Substitutions in a nanobody designed against Immunity protein 7

The target was Immunity protein 7 from Bacillota, possibly one domain of it: MYEFHGWATIRETYGSTEENNIKEIVENIKKFIEKLNWNGGLIDLRAINGEYQLSISGMSNHKGKDAEDVLKLYSFVGNVAQGSYGILYVRDDEDTNGYENKFQVFVLAKGKISHEEDSFLSPCVPVVEE

The starting nanobody, numbered sequentially rather than by an antibody scheme, was: DVQLVESGGGLVQPGGSLRLSCAYSGSTDDIVNLDWYRQAPGKERELVAGIFVGDEFIADSTNYADSVKGRFTISRDSAKNTVYLQMNSLKPEDTAVYYCNARTIPGLDVDEYWGQGTQVTVSS

This is the structural model for those sequences.
Amino acid sequence: MYEFHGWATIRETYGSTEENNIKEIVENIKKFIEKLNWNGGLIDLRAINGEYQLSISGMSNHKGKDAEDVLKLYSFVGNVAQGSYGILYVRDDEDTNGYENKFQVFVLAKGKISHEEDSFLSPCVPVVEE
Amino acid sequence: DVQLVESGGGLVQPGGSLRLSCAYSGSTDDIVNLDWYRQAPGKERELVAGIFVGDEFIADSTNYADSVKGRFTISRDSAKNTVYLQMNSLKPEDTAVYYCNARTIPGLDVDEYWGQGTQVTVSS
């Protein structure tokens, strides 16, 4: 089972600077989403209360191309909208690198995604001392 | 793995120009970002300019630090596996070691690779 859950707030620059190109940026993000030819979950980008919000949720039987595609989308957002911030929780219960019972967390901030340890939801199944 | 080799640094007068090059090799199909960073003595390393690497459907997308907008241009020649930083109207505050950086995303692995850096010195 592979699942991912995330969001991002789209901002051209961080802080209170002008956002003169935000509509063009959002249009380019929408084009990126369309070109992914995504059929494995929900990807939604819309204006809410004057802010553009990206919402992502999906579930599949196995990790596939969608794992890379979602991270690439976050990287693209970071590149074209340097002020954007958000988070993505990912779980692959078939993971072979010690994350089969943990969420992997990816944080978007200051134009970059970074991998972080999950201190909130993991372990997904409680570990019993042997 | 990705390997990065910078070149083109040197000594230049204020108002001058330099063109930095970064040759990248290895697992180049996995590259998602190609960036230039710089680090002045006693300061933190900072992003100067970056490229999100496009494909046949999505063109490359670029970004710049506010301090270099209008003066620096990042570009890529995919046939040569090289990313460039054209630096115009150079100022003493541009003096730093400039580093090439690549990020890859094979699956859920976000990996980052650095070059050795090239010195740029702007002085009168």

All structures and binding outcomes here were computed, not measured.

The first mutant changed binder Phe52 to Glu in CDR2 and Pro106 to Gly in CDR3. Phe52 had rested against target Phe32, Ser75, Phe76 and Asn79, while Pro106 grazed target Glu68. Applied to this binder, the pair was predicted to be highly detrimental to binding, and the starting design remained the current lead. Glu52 reached only Asn79, and Gly106 still grazed Glu68. A carboxylate probably suited this partly aromatic patch poorly, although the glycine may also have loosened CDR3.

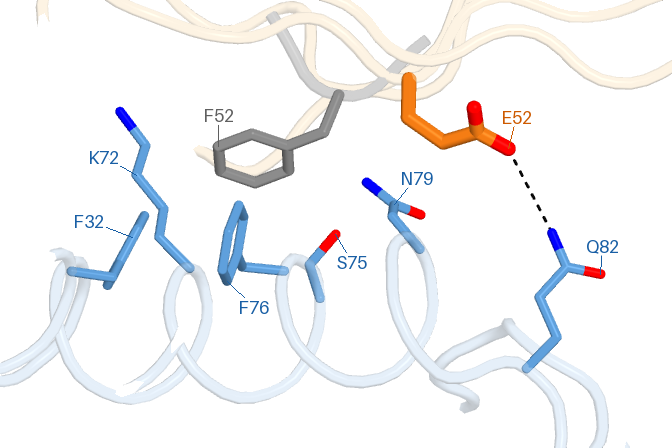
Phe52 to Glu, with the old side chain gray, the new one orange, and target residues, including Phe32, Phe76 and Asn79, blue. These views use one predicted model apiece and draw its polar contacts as dashes; the text follows the consensus of the predictions, so the two can differ.

The next mutant combined Phe57 to Asp in CDR2 with Asp109 to Arg in CDR3. Phe57 had leaned on target Lys35, and Asp109 had no lasting contact. This variant's modelled binding was stronger than that of the current lead, and both substitutions were carried forward. Asp57 made a backbone hydrogen bond with Lys35, while Arg109 found no steady partner. An acidic residue near a lysine may have helped, but neither substitution was tested alone.

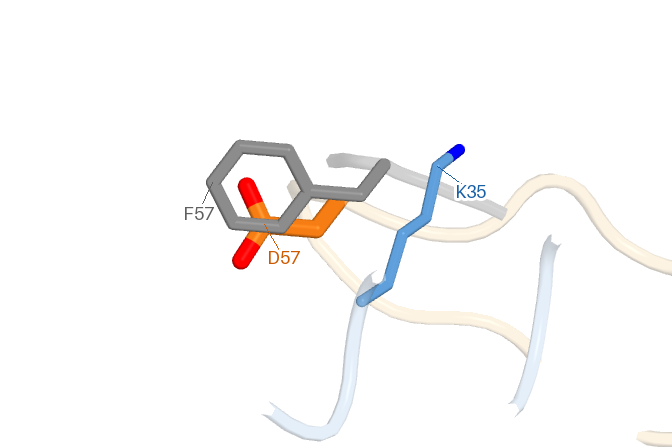
Phe57 to Asp, beside target Lys35.

Arg103 to Ile replaced a CDR3 residue that lay against target Lys112, despite their like charges, and hydrogen-bonded to the backbone of target Ile113. The computed verdict was reduced binding, so arginine stayed. Ile103 only brushed Lys112 and lacked the backbone bond, and a salt bridge from binder Asp35 to Lys112 disappeared. Arginine's reach apparently outweighed any repulsion, and new hydrogen bonds elsewhere did not compensate.

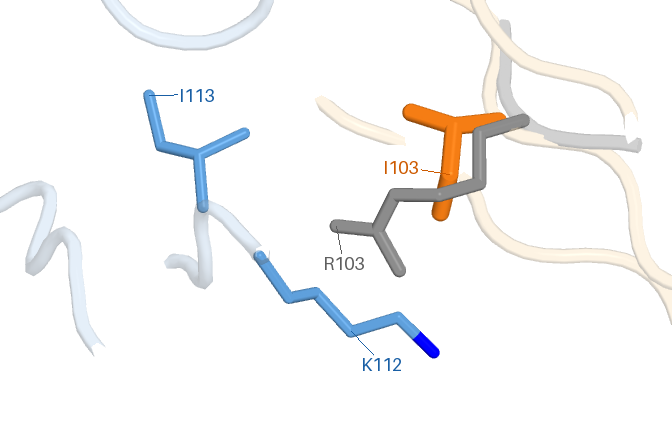
Arg103 to Ile, with target Lys112 and Ile113.

Gly107 to Leu and Leu108 to Met came together in CDR3. The backbone of Gly107 had hydrogen-bonded to target Glu68, and Leu108 had nestled among target Tyr2, Lys63, Ala67 and Val90. The pair weakened predicted affinity and was dropped. Met108 still made good contact, with target Ala67, Leu71, Val90 and Phe106, but Leu107 merely skimmed Lys63 and Glu68. Glycine may have permitted a backbone shape needed for the lost bond, though the methionine could have shared the blame.

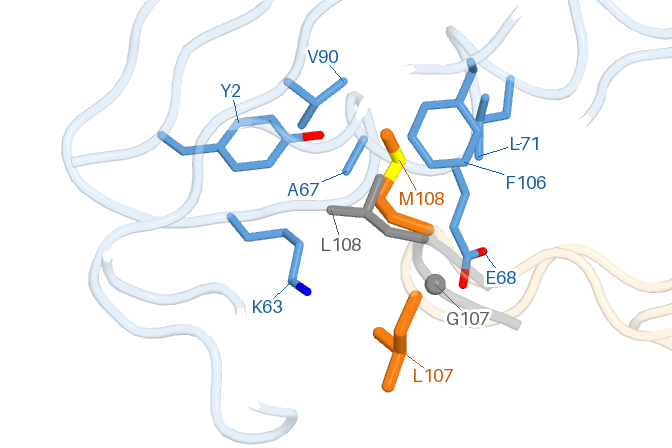
Gly107 to Leu and Leu108 to Met, among target residues including Lys63, Ala67, Glu68, Leu71 and Val90.

Val110 to Leu lengthened a CDR3 side chain that had touched target Phe106 and Ile113. The models read as a gain in affinity, and this mutant became the current lead. Leu110 lay against target Ile113 and Ser114, both in a strand. The longer hydrophobic side chain probably fitted that surface better, even without the Phe106 contact in this model.

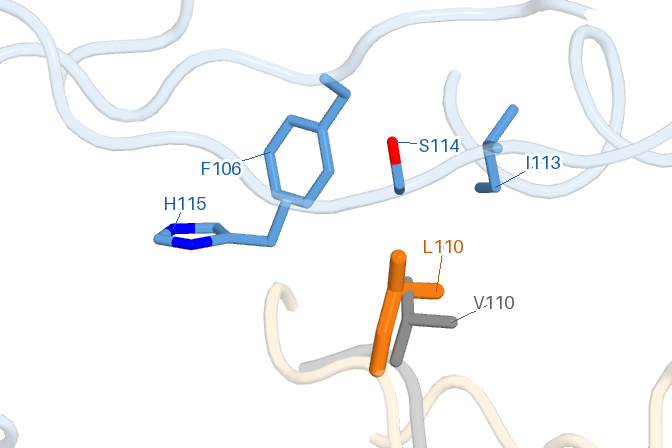
Val110 to Leu, with target Phe106, Ile113, Ser114 and His115.

Val53 to Ile in CDR2 was then paired with Leu110 to Val. Val53 had no regular contact with the target, whereas Leu110 sat on target Ile113 and Ser114. The binder with both substitutions was predicted to underperform the current lead and was set aside. Ile53 also lacked a partner, and Val110 returned to target Phe106 and Ile113. Since valine and leucine had just been compared in isolation, the reversal was the likelier cause.

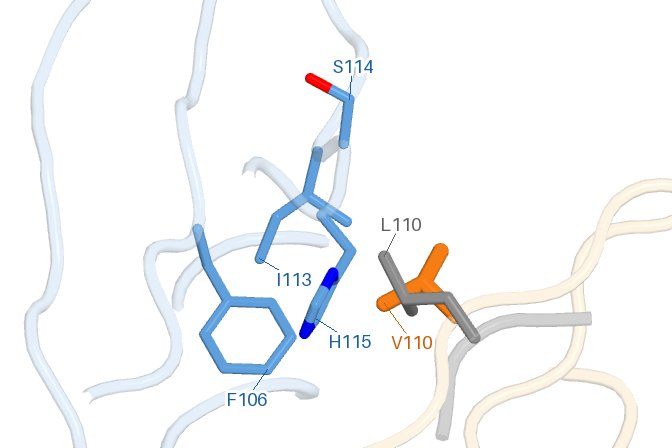
Leu110 to Val, with target Phe106, Ile113, Ser114 and His115.

Phe52 to Leu exchanged the CDR2 ring that covered target Phe32, Ser75, Phe76 and Asn79 for a branched side chain. In this binder, the substitution was predicted to harm binding severely, and it was not kept. Leu52 retained the other partners but fell short of Phe32. Hydrophobic character alone seemed insufficient, perhaps because it took a broad, flat ring to span the two target phenylalanines.

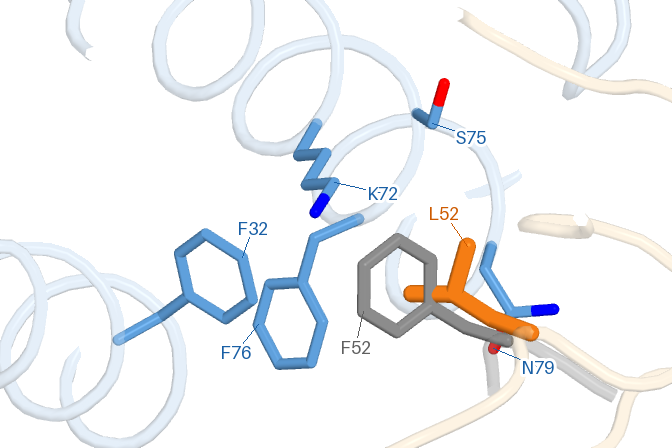
Phe52 to Leu, facing target Phe32, Lys72, Ser75, Phe76 and Asn79.

Phe52 to Gln put a neutral amide in place of the same ring, opposite the same helical patch. This variant's computed binding was far weaker than that of the current lead, which stood unchanged. Gln52 touched only target Phe76 and Asn79. Because glutamine carries no charge, the result suggested that losing the ring could have explained much of the earlier glutamate outcome too.

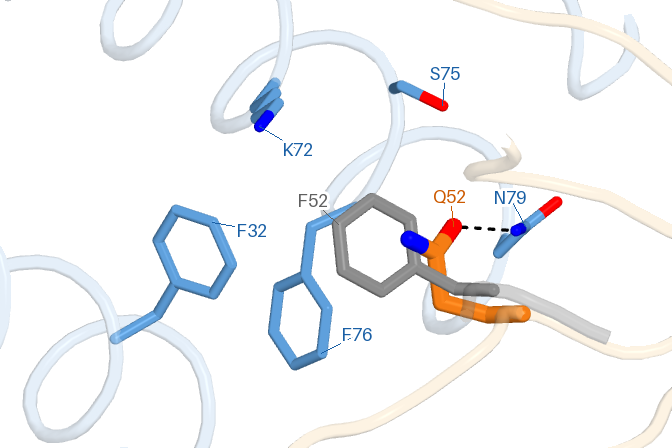
Phe52 to Gln, facing target Phe32, Lys72, Ser75, Phe76 and Asn79.

Leu110 to Asn placed a polar side chain of similar size where the binder met target Ile113 and Ser114. The predicted verdict was greatly reduced binding, and leucine was retained. Asn110 held no steady contact. Binder Pro106 now lay on target Phe106 and Ile113, and binder Gly107 lost its bond to target Glu68. These shifts suggested that a hydrophobic residue at position 110 helped hold the whole loop in place.

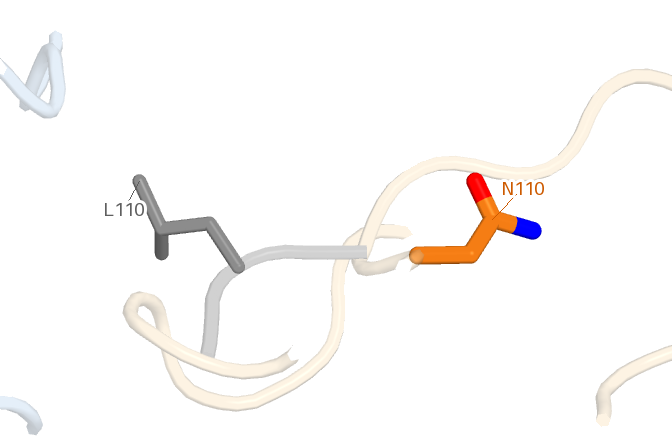
Leu110 to Asn, with the old binder laid onto the new pose and no target residue near enough to draw.

Pro106 to Arg altered a CDR3 residue that only grazed target Glu68. The substitution improved predicted affinity and joined the current lead. Arg106 itself still made just a glancing contact with Glu68, so no salt bridge explained the gain. Nearby, binder Ile105 gained contact with Glu68 and binder Leu108 with target Phe106, while binder Asn33 hydrogen-bonded to target Ser75. The binder's Asp35 salt bridge and the Arg103 bond to the target backbone were lost. The loop may have settled better, or benefited from positive charge near Glu68.

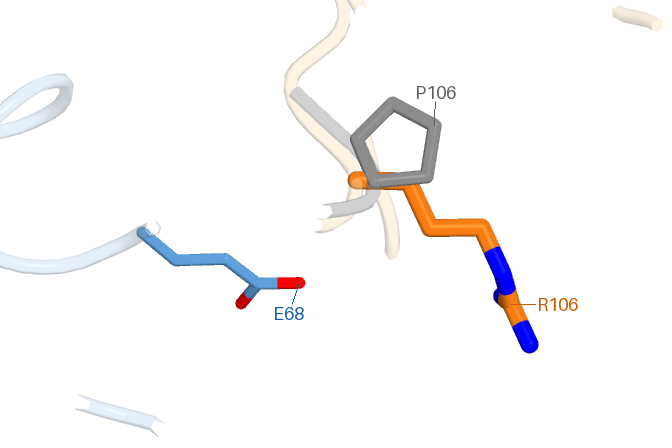
Pro106 to Arg, beside target Glu68.

Asp30 to Ser changed a CDR1 residue with no consistent target partner. The computed reading was probably no real difference in affinity, and the current lead stayed as it was. Ser30 did not engage the target either, so the position presumably contributed little with either side chain.

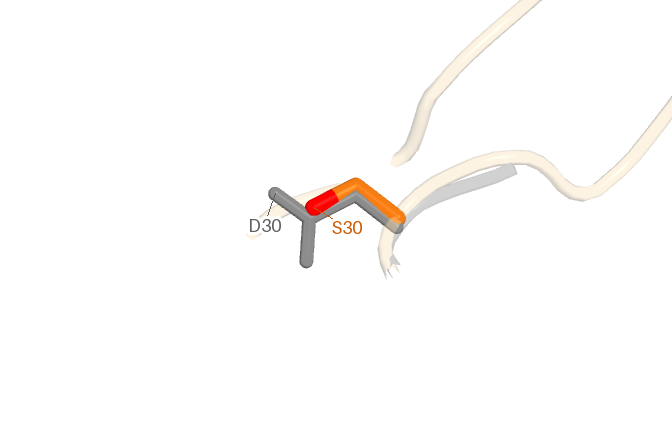
Asp30 to Ser, with no target residue near enough to draw.

Asn33 to Ile, also in CDR1, replaced the residue that hydrogen-bonded to target Ser75. The resulting binder was predicted to match the current lead and was not adopted. Ile33 rested against target Asn79 instead. The new packing may have roughly repaid the lost hydrogen bond.

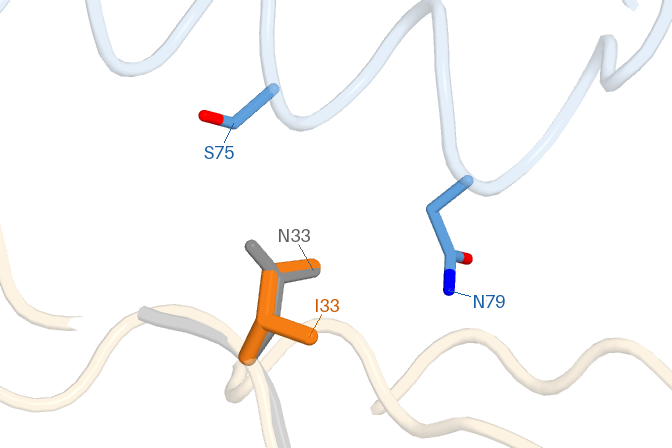
Asn33 to Ile, with target Ser75 and Asn79.

Phe52 to Met and Asp57 to Trp were combined in CDR2. By now Phe52 touched target Lys72 as well as Phe32, Ser75, Phe76 and Asn79, while Asp57 only brushed target Lys35. Applied together, the substitutions were predicted to be very damaging to binding, and both were discarded. Trp57 lay against Lys35, but Met52 missed Phe32 and Lys72. The effects were not separated, although the loss echoed the other mutants lacking a ring at position 52.

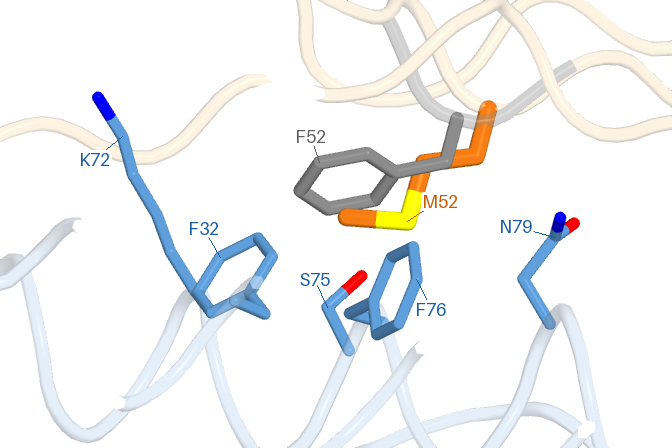
Phe52 to Met, facing target Phe32, Lys72, Ser75, Phe76 and Asn79.

Leu110 to Gly removed a side chain that, in the current lead, contacted target Phe106, Ile113 and Ser114. This variant's expected binding was much weaker, so leucine stayed. Gly110 had no stable contact, and nearby binder Leu108 also lost its hold on Phe106. As with asparagine, the likely cost was a missing hydrophobic anchor, possibly compounded here by a more flexible backbone.

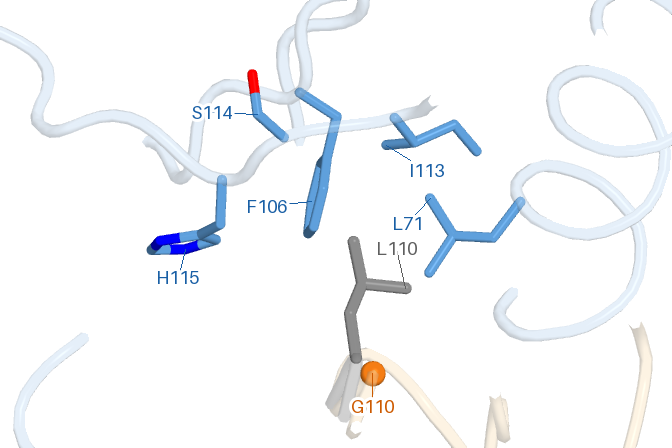
Leu110 to Gly, with target residues including Phe106, Ile113 and Ser114.

Asp55 to Glu in CDR2 accompanied Asp111 to Gly in CDR3. Neither aspartate had touched the target consistently. The modelled verdict was essentially unchanged binding, and neither substitution was carried forward. Glu55 formed a salt bridge with target Lys72 but also approached the like charge of target Asp69, while binder Gly111 remained unengaged. Attraction and repulsion may have cancelled, and binder Ile58 also lost contact with target Phe32.

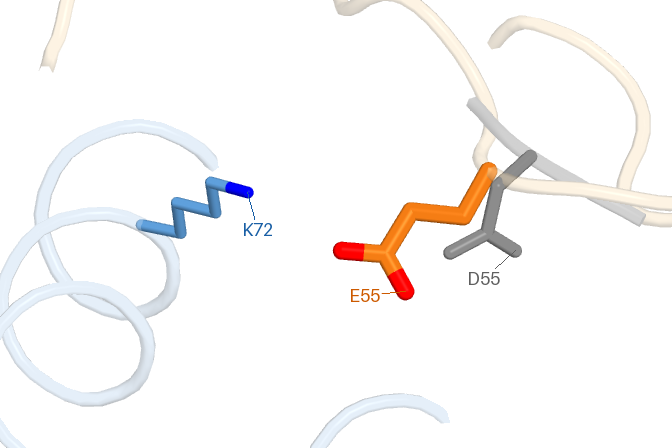
Asp55 to Glu, beside target Lys72.

Phe52 to Tyr added a hydroxyl to the ring that lay on target Phe32, Lys72, Ser75, Phe76 and Asn79. The substitution left predicted affinity about as it was, and phenylalanine was kept. Tyr52 preserved all those contacts except Lys72. Among the replacements tried here, it alone was aromatic, reached Phe32 and avoided a large predicted loss, which supported the inference that the ring mattered.

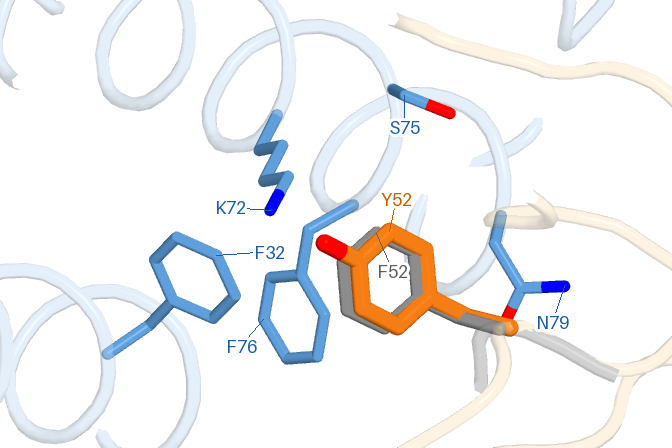
Phe52 to Tyr, facing target Phe32, Lys72, Ser75, Phe76 and Asn79.

The best design overall carried Phe57 to Asp, Pro106 to Arg, Asp109 to Arg and Val110 to Leu. It was predicted to bind far better than the starting nanobody, with a confidently modelled interface. Its sequence was: DVQLVESGGGLVQPGGSLRLSCAYSGSTDDIVNLDWYRQAPGKERELVAGIFVGDEDIADSTNYADSVKGRFTISRDSAKNTVYLQMNSLKPEDTAVYYCNARTIRGLRLDEYWGQGTQVTVSS

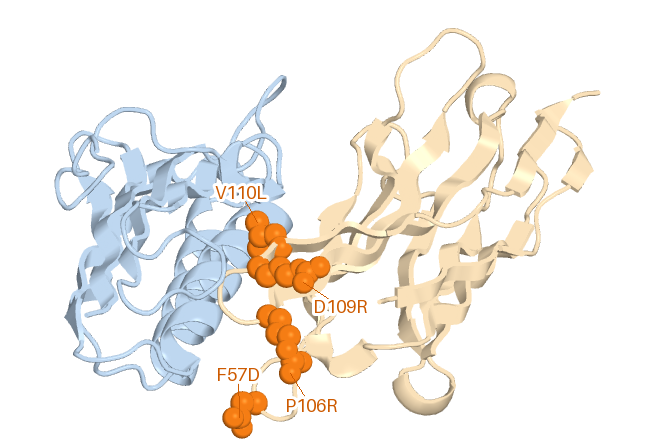
The whole final complex, with the target pale blue, the binder pale orange, and side chains that differ from the start as orange spheres.

Against this target, the predictions favored two hydrophobic anchors. One was an aromatic ring, Phe or Tyr, at binder position 52, covering the helical patch around target Phe32 and Phe76. The other was binder position 110, against the strand residues Phe106, Ile113 and Ser114 of the target, where Leu did better than Val. In the rest of CDR3, they favored Arg over Pro at 106, Arg103 alongside target Lys112, and keeping Gly107 and Leu108 as a pair, the first bonding to target Glu68 and the second lying among target Ala67, Leu71 and Val90. Binder Asp57 and Arg109 were supported only in combination. Binder Ile58, Ile105 and Glu112, the last in a salt bridge with target Lys112, also took part in the interface but were never varied.

The predictions argued most strongly against a nonaromatic residue at binder position 52, even a hydrophobic one, and against Asn or Gly at 110. They also disfavored shortening Arg103 to Ile. The substitutions tried at positions 30, 33, 55 and 111 offered no predicted advantage, even where one created a new salt bridge.